The target is sulfur carrier protein ThiS from a Myxococcales bacterium (possibly one domain of it): MGEAPTDSANAVGVEVEIVVNGDATKLSGSSSVADLLVSLDMSDRRVAVAVNRNIVVRSSYRDVQLASGDRIEILEAVGGG

The starting antibody Fv, with each chain numbered sequentially (H: marks heavy residues, L: light, and no prefix the target): VH: QVQLVESGAEVKKPGSSVKVSCKASGGLFEYDIFSWVRQAPGRGLEWMGRFIPVFDEANYAQNFPGRVTITADKSTSTVYMELRSLTSDDTAVYYCARGGFTLTFDVWGQGTMVTVSS VL: AIRMTQSPSTLSASVGDRVTITCRASQTIRDYLAWYQQKPGKAPKLLIYDANSLQSGVPSRFSGSGSGTEFTLTISSLQPDDFATYYCQQYYNNQPPTFGQGTRLEIK

The predicted pose of the binder on its target:
Amino acid sequence: MGEAPTDSANAVGVEVEIVVNGDATKLSGSSSVADLLVSLDMSDRRVAVAVNRNIVVRSSYRDVQLASGDRIEILEAVGGG
Amino acid sequence: QVQLVESGAEVKKPGSSVKVSCKASGGLFEYDIFSWVRQAPGRGLEWMGRFIPVFDEANYAQNFPGRVTITADKSTSTVYMELRSLTSDDTAVYYCARGGFTLTFDVWGQGTMVTVSS
Amino acid sequence: AIRMTQSPSTLSASVGDRVTITCRASQTIRDYLAWYQQKPGKAPKLLIYDANSLQSGVPSRFSGSGSGTEFTLTISSLQPDDFATYYCQQYYNNQPPTFGQGTRLEIK
Repeated sequence: MGEAPTDSANAVGVEVEIVVNGDATKLSGSSSVADLLVSLDMSDRRVAVAVNRNIVVRSSYRDVQLASGDRIEILEAVGGG
Repeated sequence: QVQLVESGAEVKKPGSSVKVSCKASGGLFEYDIFSWVRQAPGRGLEWMGRFIPVFDEANYAQNFPGRVTITADKSTSTVYMELRSLTSDDTAVYYCARGGFTLTFDVWGQGTMVTVSS
Repeated sequence: AIRMTQSPSTLSASVGDRVTITCRASQTIRDYLAWYQQKPGKAPKLLIYDANSLQSGVPSRFSGSGSGTEFTLTISSLQPDDFATYYCQQYYNNQPPTFGQGTRLEIK
């Protein structure tokens, strides 16, 4: 039995079902906070993120994995300044 | 434990301004959101606006058009609310409150009574 | 803005009673609903968040239920300390929060 690459985070059929700002959202594959922000086209925006009411600092975005049932709040700076 | 301590009661004349302070201690100021909520005597709660330290930004309720400014001094962990063009309808207790990243308010200041009378 | 309407406005009850207070939102807020208790001269105290999650230090006789537009706060056996005014509050989608008008719970 070899190491099958099908165990990778991009395996077909893996979905993470989360709530982002109150809206149901689905992610496929391995899903960090960083991956979520990429999927929302928000990687370059000034945002603050909380997962299940716990703040995730920017330096942790790649390390915090999302699981089905997670509640994500994303707040974006309005940017008038 | 996070604590919020507000400045003392104020008596003001119509047409003037008031600035209430709220000093936070016991937490990471930058990662909280601080709101101002007021309550007229015998009345309900009215959210006025918030300050978001990580953005250095404030957002305001629409029912105070141009009259409210919320600022902060991160070096002293203090949030300020200034209400201008006071009328007797602005007589209320002014609370600061925080709830981490969400707008649920698990810590409140003791309230600052502002009385507007001639 | 999302309007929050509480009923009843005033409720009279005795120690030991089961009491129910309702809150209706003008549009869906999913479960982004908090309940507060306020006693005269004091700041509000958070009781329930996310519709049914009990805040640390709050007695288990308090419970919340509902989702969408209809929510209920229940006190299973009223204690003397529970006579106060109760407010619901929505915080859906980082919109400006709004409060219900309050329900005053009085001793009968």

All structures and shifts in binding described here are computed predictions, and none has been checked by measurement.

## Mutant 1: L:Y49->P/L:Y92->F

Framework residue L:Y49 rests against R53, while L:Y92 in CDR-L3 touches G22 and hydrogen-bonds to D23. Together the substitutions are expected to hurt binding, so the starting design remains the baseline. Both positions keep their packing partners, but the D23 bond disappears, as does one between H:T104 and R53. Proline may strain the framework, though neither substitution can be blamed individually.

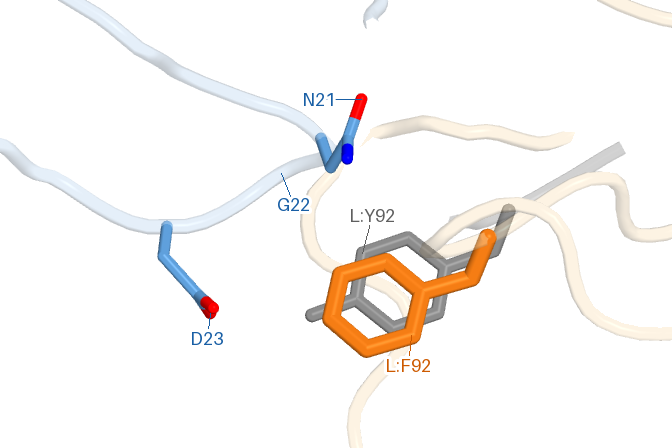
L:Y92->F near N21, G22 and D23, with the old side chain gray, the new one orange and target residues blue. Here and below, any dashes link polar atoms that lie close in one sampled model; a bond that most other predictions lack is treated as absent in the text.

## Mutant 2: L:R30->Y

In CDR-L1, L:R30 lies against V19 and G22 and hydrogen-bonds to the G22 backbone. Tyrosine is expected to make little difference, and the baseline stays. The ring only grazes G22 and D23, and L:N93 loses touch with N21. These losses seem cheap in this setting.

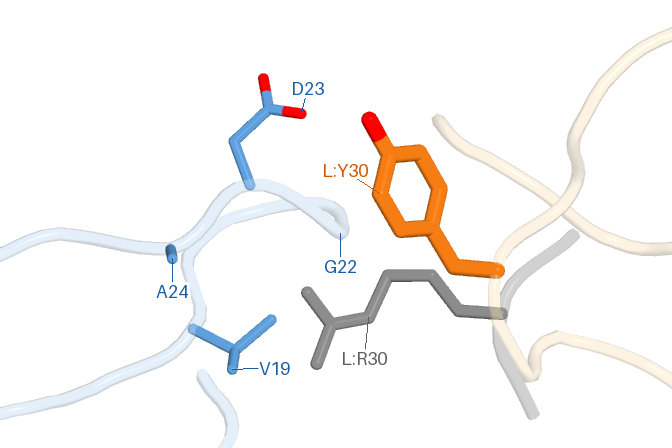
L:R30->Y beside V19, G22, D23 and A24.

## Mutant 3: H:F101->I

From CDR-H3, H:F101 covers a largely hydrophobic patch made of A48, V49, A50, I55, E73 and L75. Predicted binding is essentially unchanged with isoleucine, which is not adopted. It no longer reaches I55 or L75 but retains the rest, suggesting that a smaller nonpolar side chain can cover enough of these strands.

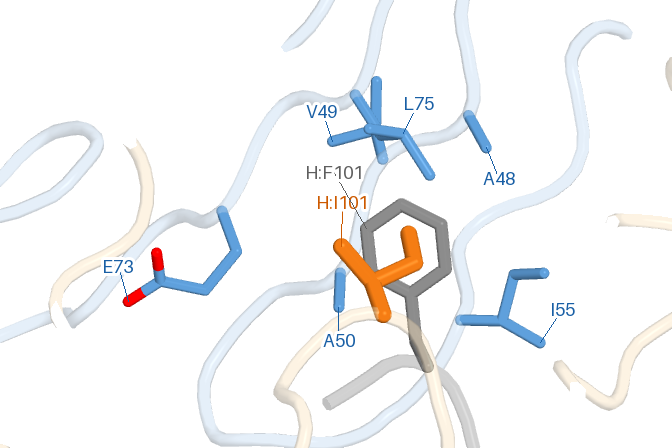
H:F101->I among A48, V49, A50, I55, E73 and L75.

## Mutant 4: H:E57->G/L:N94->S

H:E57 in CDR-H2 lies along A77 and V78 and hydrogen-bonds to the backbone of V78 and G79. L:N94 in CDR-L3 bonds to the I74 backbone and touches L75. This mutant is expected to hurt and is dropped. Glycine merely brushes G81, and serine finds no lasting partner. Both are probably too short to reach the target's backbone, but their effects cannot be separated.

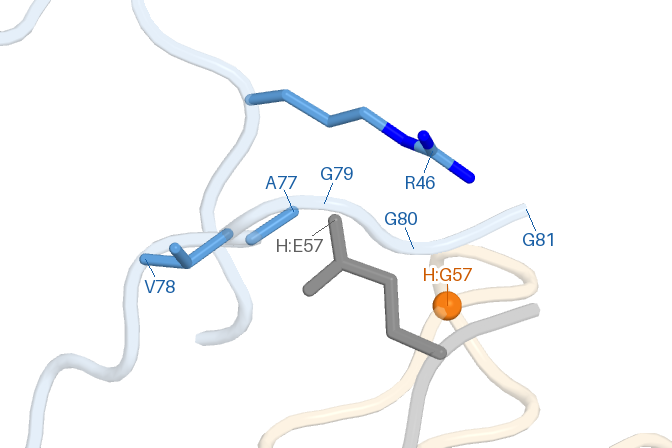
H:E57->G near R46 and the stretch from A77 to G81.

## Mutant 5: L:Y92->L/L:N93->P

These CDR-L3 neighbors face one target turn, with L:Y92 on G22 and D23 and L:N93 on N21. The pair is expected to help and becomes the baseline.

Leucine makes no stable target contact, while proline stays on N21. Nearby, L:R30 gains a salt bridge to D23, L:Y32 reaches N21, and L:N94 adds a hydrogen bond to the E76 backbone. Proline may stiffen the loop favorably, or removing the tyrosine may let its neighbors settle. Either way, the L:Y92 bond to D23 appears dispensable.

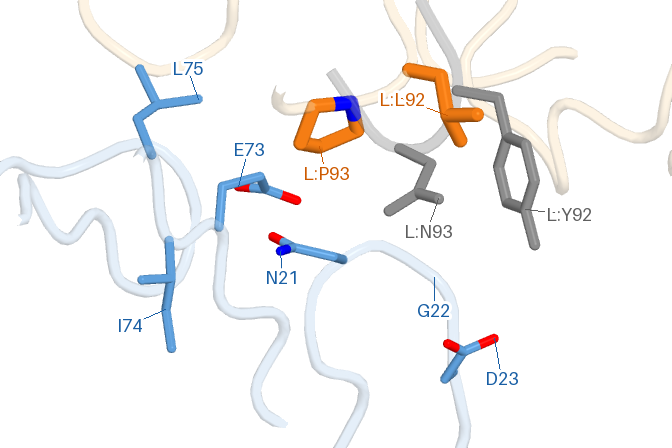
L:Y92->L/L:N93->P near N21 to D23 and E73 to L75.

## Mutant 6: L:N94->L

L:N94 now hydrogen-bonds to the backbone of both I74 and E76. Leucine is expected to hurt, so asparagine stays. The new side chain makes only glancing contact with N21 and I74. L:Y32 also loses N21 and E73, although L:R30 regains its G22 backbone bond. Leucine is similar in size but cannot hydrogen-bond, which suggests that this strand needs the amide.

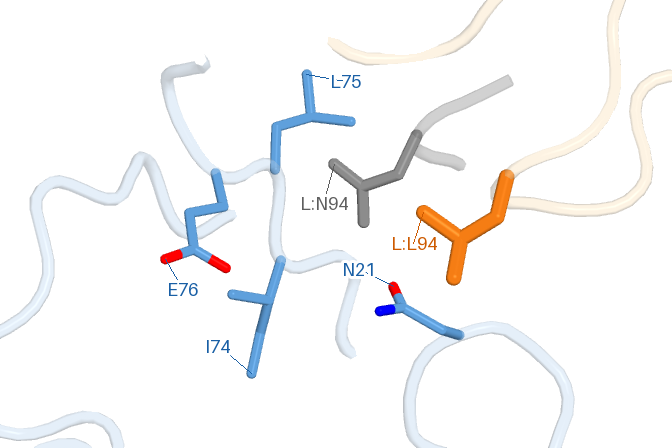
L:N94->L beside N21, I74, L75 and E76.

## Mutant 7: H:Y31->T

H:Y31 in CDR-H1 leans on the loop residues I55 and V57. No real change in binding is expected from threonine, and the baseline holds. It keeps I55 but gives up V57, and H:F101 slips off V49. The large ring apparently contributes little here.

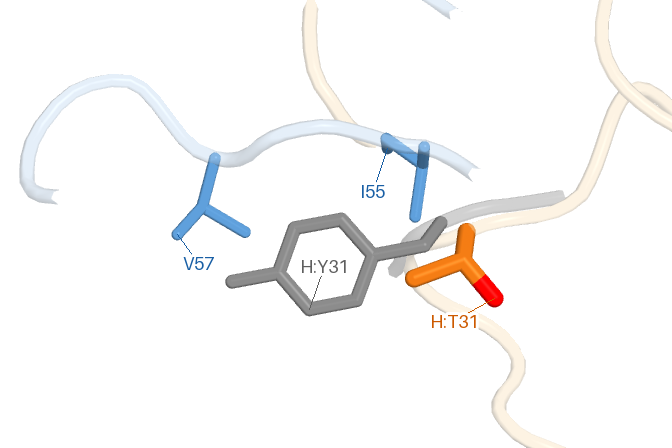
H:Y31->T next to I55 and V57.

## Mutant 8: H:F101->R

In the current baseline, H:F101 sits on A48, V49, A50, I55 and L75. Arginine is expected to hurt badly and is rejected. It leaves the patch entirely and hydrogen-bonds to N54 instead. Since isoleucine is tolerated, the likely problem is placing a charge on a nonpolar surface, more than losing the ring.

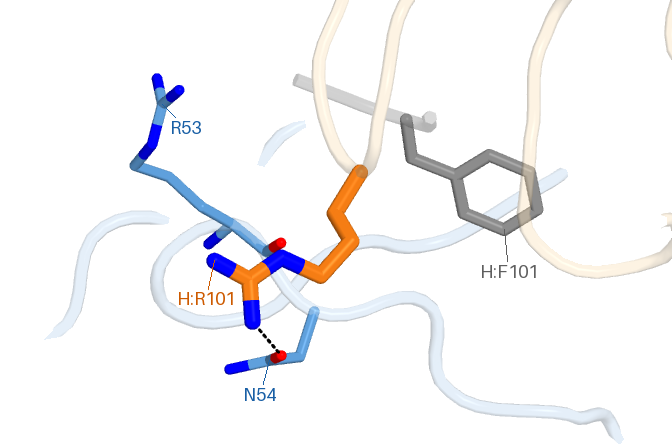
H:F101->R near R53 and N54, with the old binder laid onto the new pose.

## Mutant 9: H:E57->A/L:N94->W

H:E57 holds the backbone of V78 and G79, and L:N94 that of I74 and E76. Replacing both is expected to hurt severely, so both stay. Alanine has no persistent contact, tryptophan rests on N21, and L:D50 loses its packing against R71. As in mutant 4, the missing backbone bonds are a plausible cause, perhaps compounded by the bulk of tryptophan.

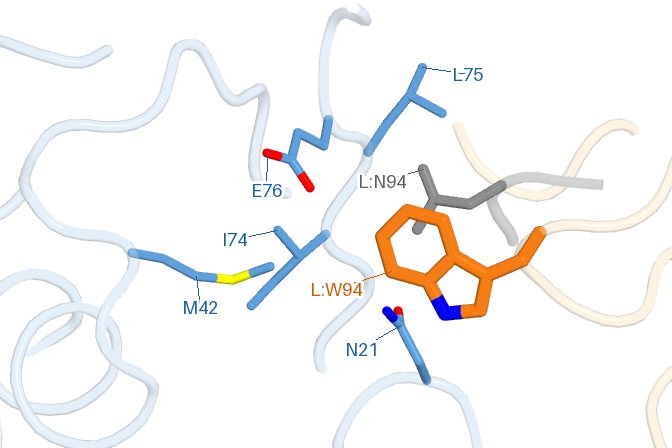
L:N94->W among N21, M42, I74, L75 and E76.

## Mutant 10: H:F55->Y

H:F55 in CDR-H2 nestles among R46, V47, A48, L75, E76 and A77, and its backbone hydrogen-bonds to R46. The added hydroxyl is expected to hurt a great deal, and phenylalanine is kept.

Tyrosine makes new hydrogen bonds to Y61 and the V47 backbone but leaves L75, E76 and A77. H:E57 also lets go of A77 and V78, while L:P93 and L:N94 pick up packing on E73 and E76. Satisfying the hydroxyl seems to pull the ring out of place and disturb its neighbor.

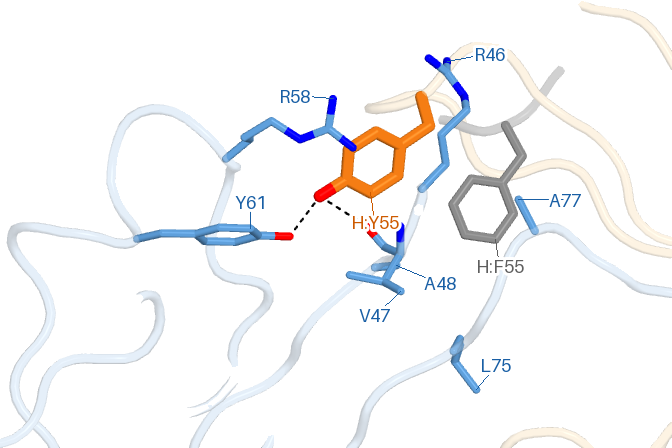
H:F55->Y among R46, V47, A48, R58, Y61, L75 and A77.

## Mutant 11: L:R30->Y

The substitution from mutant 2 returns, now with L:R30 touching G22 and forming a salt bridge to D23. This time it is expected to help, and it joins the baseline. The ring settles against G22 and D23, which it only grazed before. The backgrounds differ only by L:Y92->L/L:N93->P, so those changes may make room for it. Packing across this exposed turn is apparently worth more than the salt bridge.

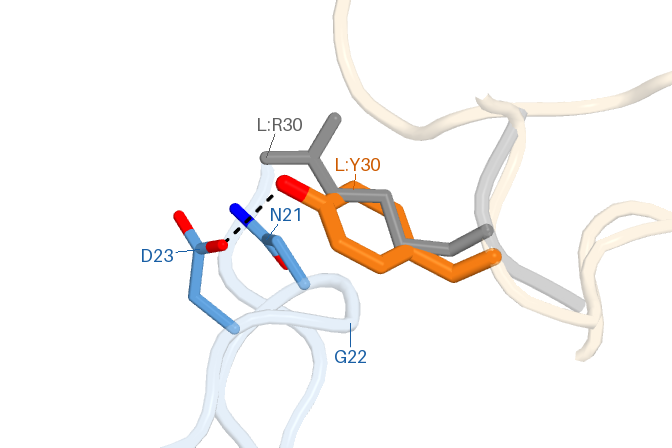
L:R30->Y beside N21, G22 and D23.

## Mutant 12: H:T102->F

H:T102 in CDR-H3 makes only faint contact with R53. Phenylalanine is expected to be roughly neutral and is not carried forward. It reaches A48, V49, A50 and L75, which looks like a gain. H:F101 already serves that patch in the baseline, however, so another ring may be redundant.

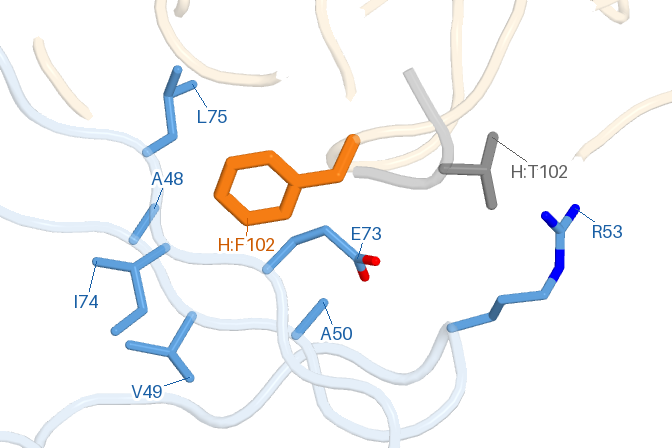
H:T102->F near A48 to A50, R53 and E73 to L75.

## Mutant 13: H:T102->S/L:N94->R

H:T102 still just skims R53, while L:N94 bonds to the I74 and E76 backbone and touches L75. The combination is expected to hurt, leaving the baseline in place. Serine hydrogen-bonds to R53, arginine forms a salt bridge with E76, and L:P93 reaches E73, but the asparagine's backbone bonds are gone. Mutant 6 makes that loss the likelier cause, although this pair does not isolate it.

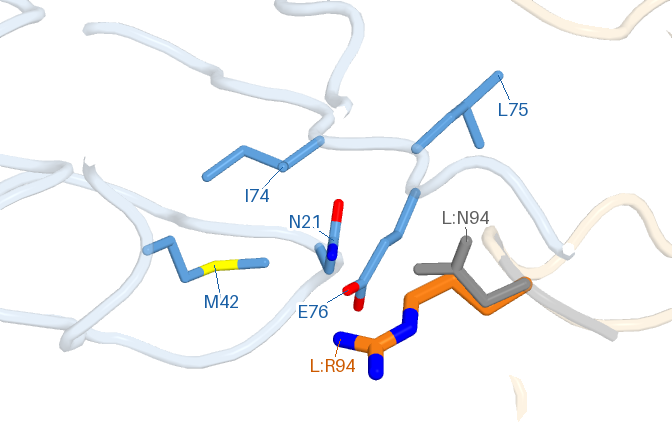
L:N94->R among N21, M42, I74, L75 and E76.

## Mutant 14: H:F55->N

The H:F55 ring contacts V47, A48, L75, E76 and A77. Asparagine is expected to hurt here and is discarded. Only the bond from its backbone to R46 survives, and new contacts elsewhere (H:V54 on I55, L:P93 on E73) evidently do not compensate. Taken with the tyrosine result, this points to a site that prefers a large, entirely nonpolar side chain.

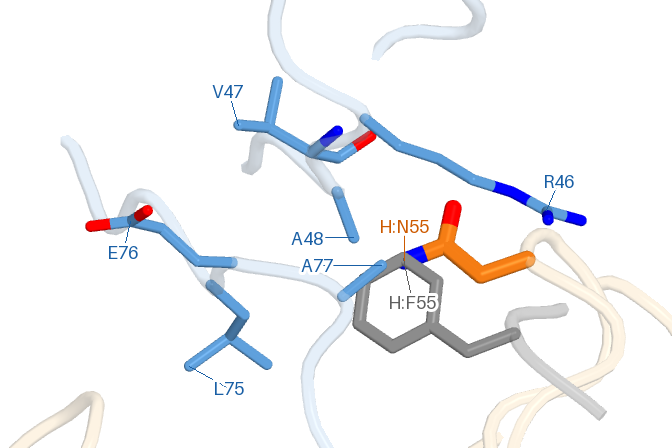
H:F55->N near R46 to A48 and L75 to A77.

## Mutant 15: H:L103->S

H:L103 in CDR-H3 has no consistent contact with the target. Serine is expected neither to help nor to hurt, so leucine remains. The new residue finds no partner either, which fits a position contributing little in this baseline.

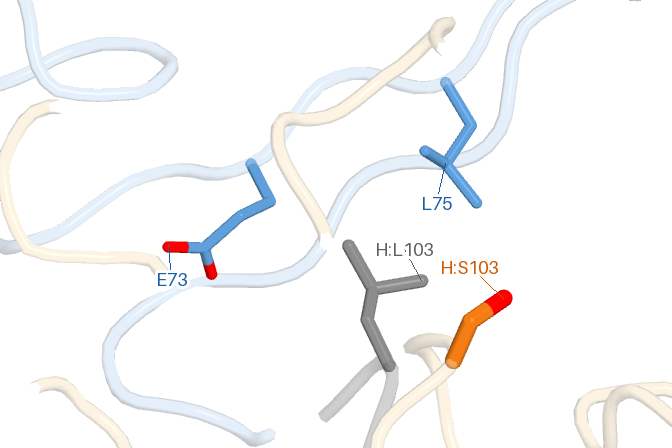
H:L103->S, shown with E73 and L75.

## Mutant 16: H:G100->F

H:G100, also in CDR-H3, has no side chain and no regular target partner. Phenylalanine is expected to help, making this the new baseline. Its ring lands on I55, while H:F101 gains E73 and H:T102 gains L75. The benefit probably comes from covering more hydrophobic surface without displacing an existing contact, and replacing glycine may also steady the loop.

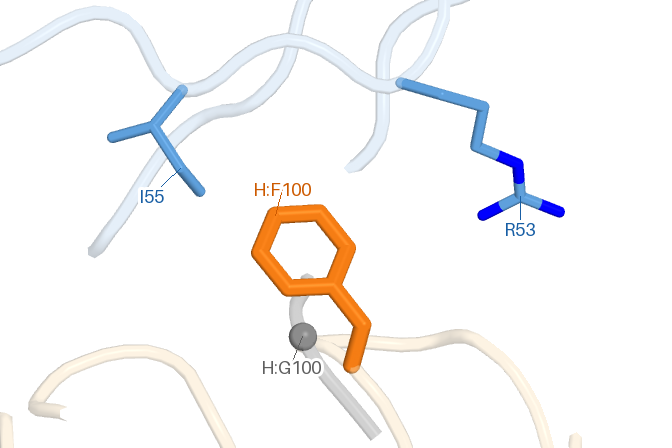
H:G100->F beside R53 and I55.

## What ThiS wants from a binder

The best design is mutant 16, which carries H:G100->F/L:R30->Y/L:Y92->L/L:N93->P. It is predicted to bind far better than the starting antibody, with a confidently modelled interface.

Its sequence is: VH: QVQLVESGAEVKKPGSSVKVSCKASGGLFEYDIFSWVRQAPGRGLEWMGRFIPVFDEANYAQNFPGRVTITADKSTSTVYMELRSLTSDDTAVYYCARGFFTLTFDVWGQGTMVTVSS VL: AIRMTQSPSTLSASVGDRVTITCRASQTIYDYLAWYQQKPGKAPKLLIYDANSLQSGVPSRFSGSGSGTEFTLTISSLQPDDFATYYCQQYLPNQPPTFGQGTRLEIK

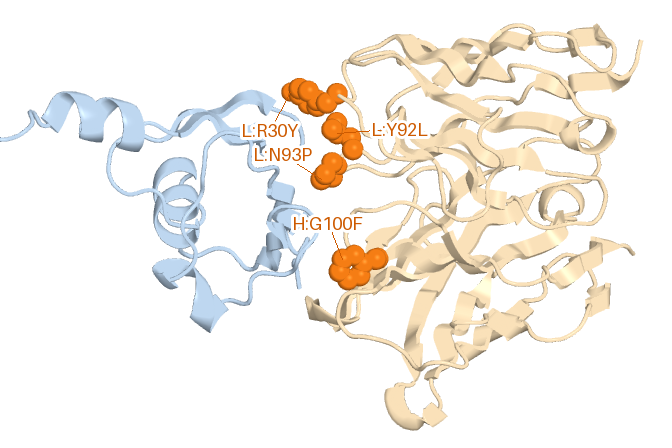
The final complex, with the target pale blue, the binder pale orange and side chains that differ from the start as orange spheres.

The predictions favor nonpolar cover over the target's A48 to A50 strand, I55 and L75. That means phenylalanine at H:55, a hydrophobe such as phenylalanine or isoleucine at H:101, and a ring at H:100 reaching I55.

Alongside that patch, they favor polar side chains that bond to the target's backbone: L:N94 to I74 and E76, and H:E57 to V78 and G79, though H:E57 is only ever changed together with L:N94. At the N21 to D23 turn, the preference is for L:Y30 in the company of L:L92 and L:P93. L:Y32 on E73 and the salt bridges from L:D31 and L:D50 to R71 and R53 are also present, but their importance is untested. H:31, H:102 and H:103 look more forgiving.

The changes to avoid are arginine at H:101, polar groups at H:55 and loss of the amide at L:94. In these predictions, a new hydrogen bond or salt bridge does not pay for abandoning the hydrophobic patch or the backbone anchors.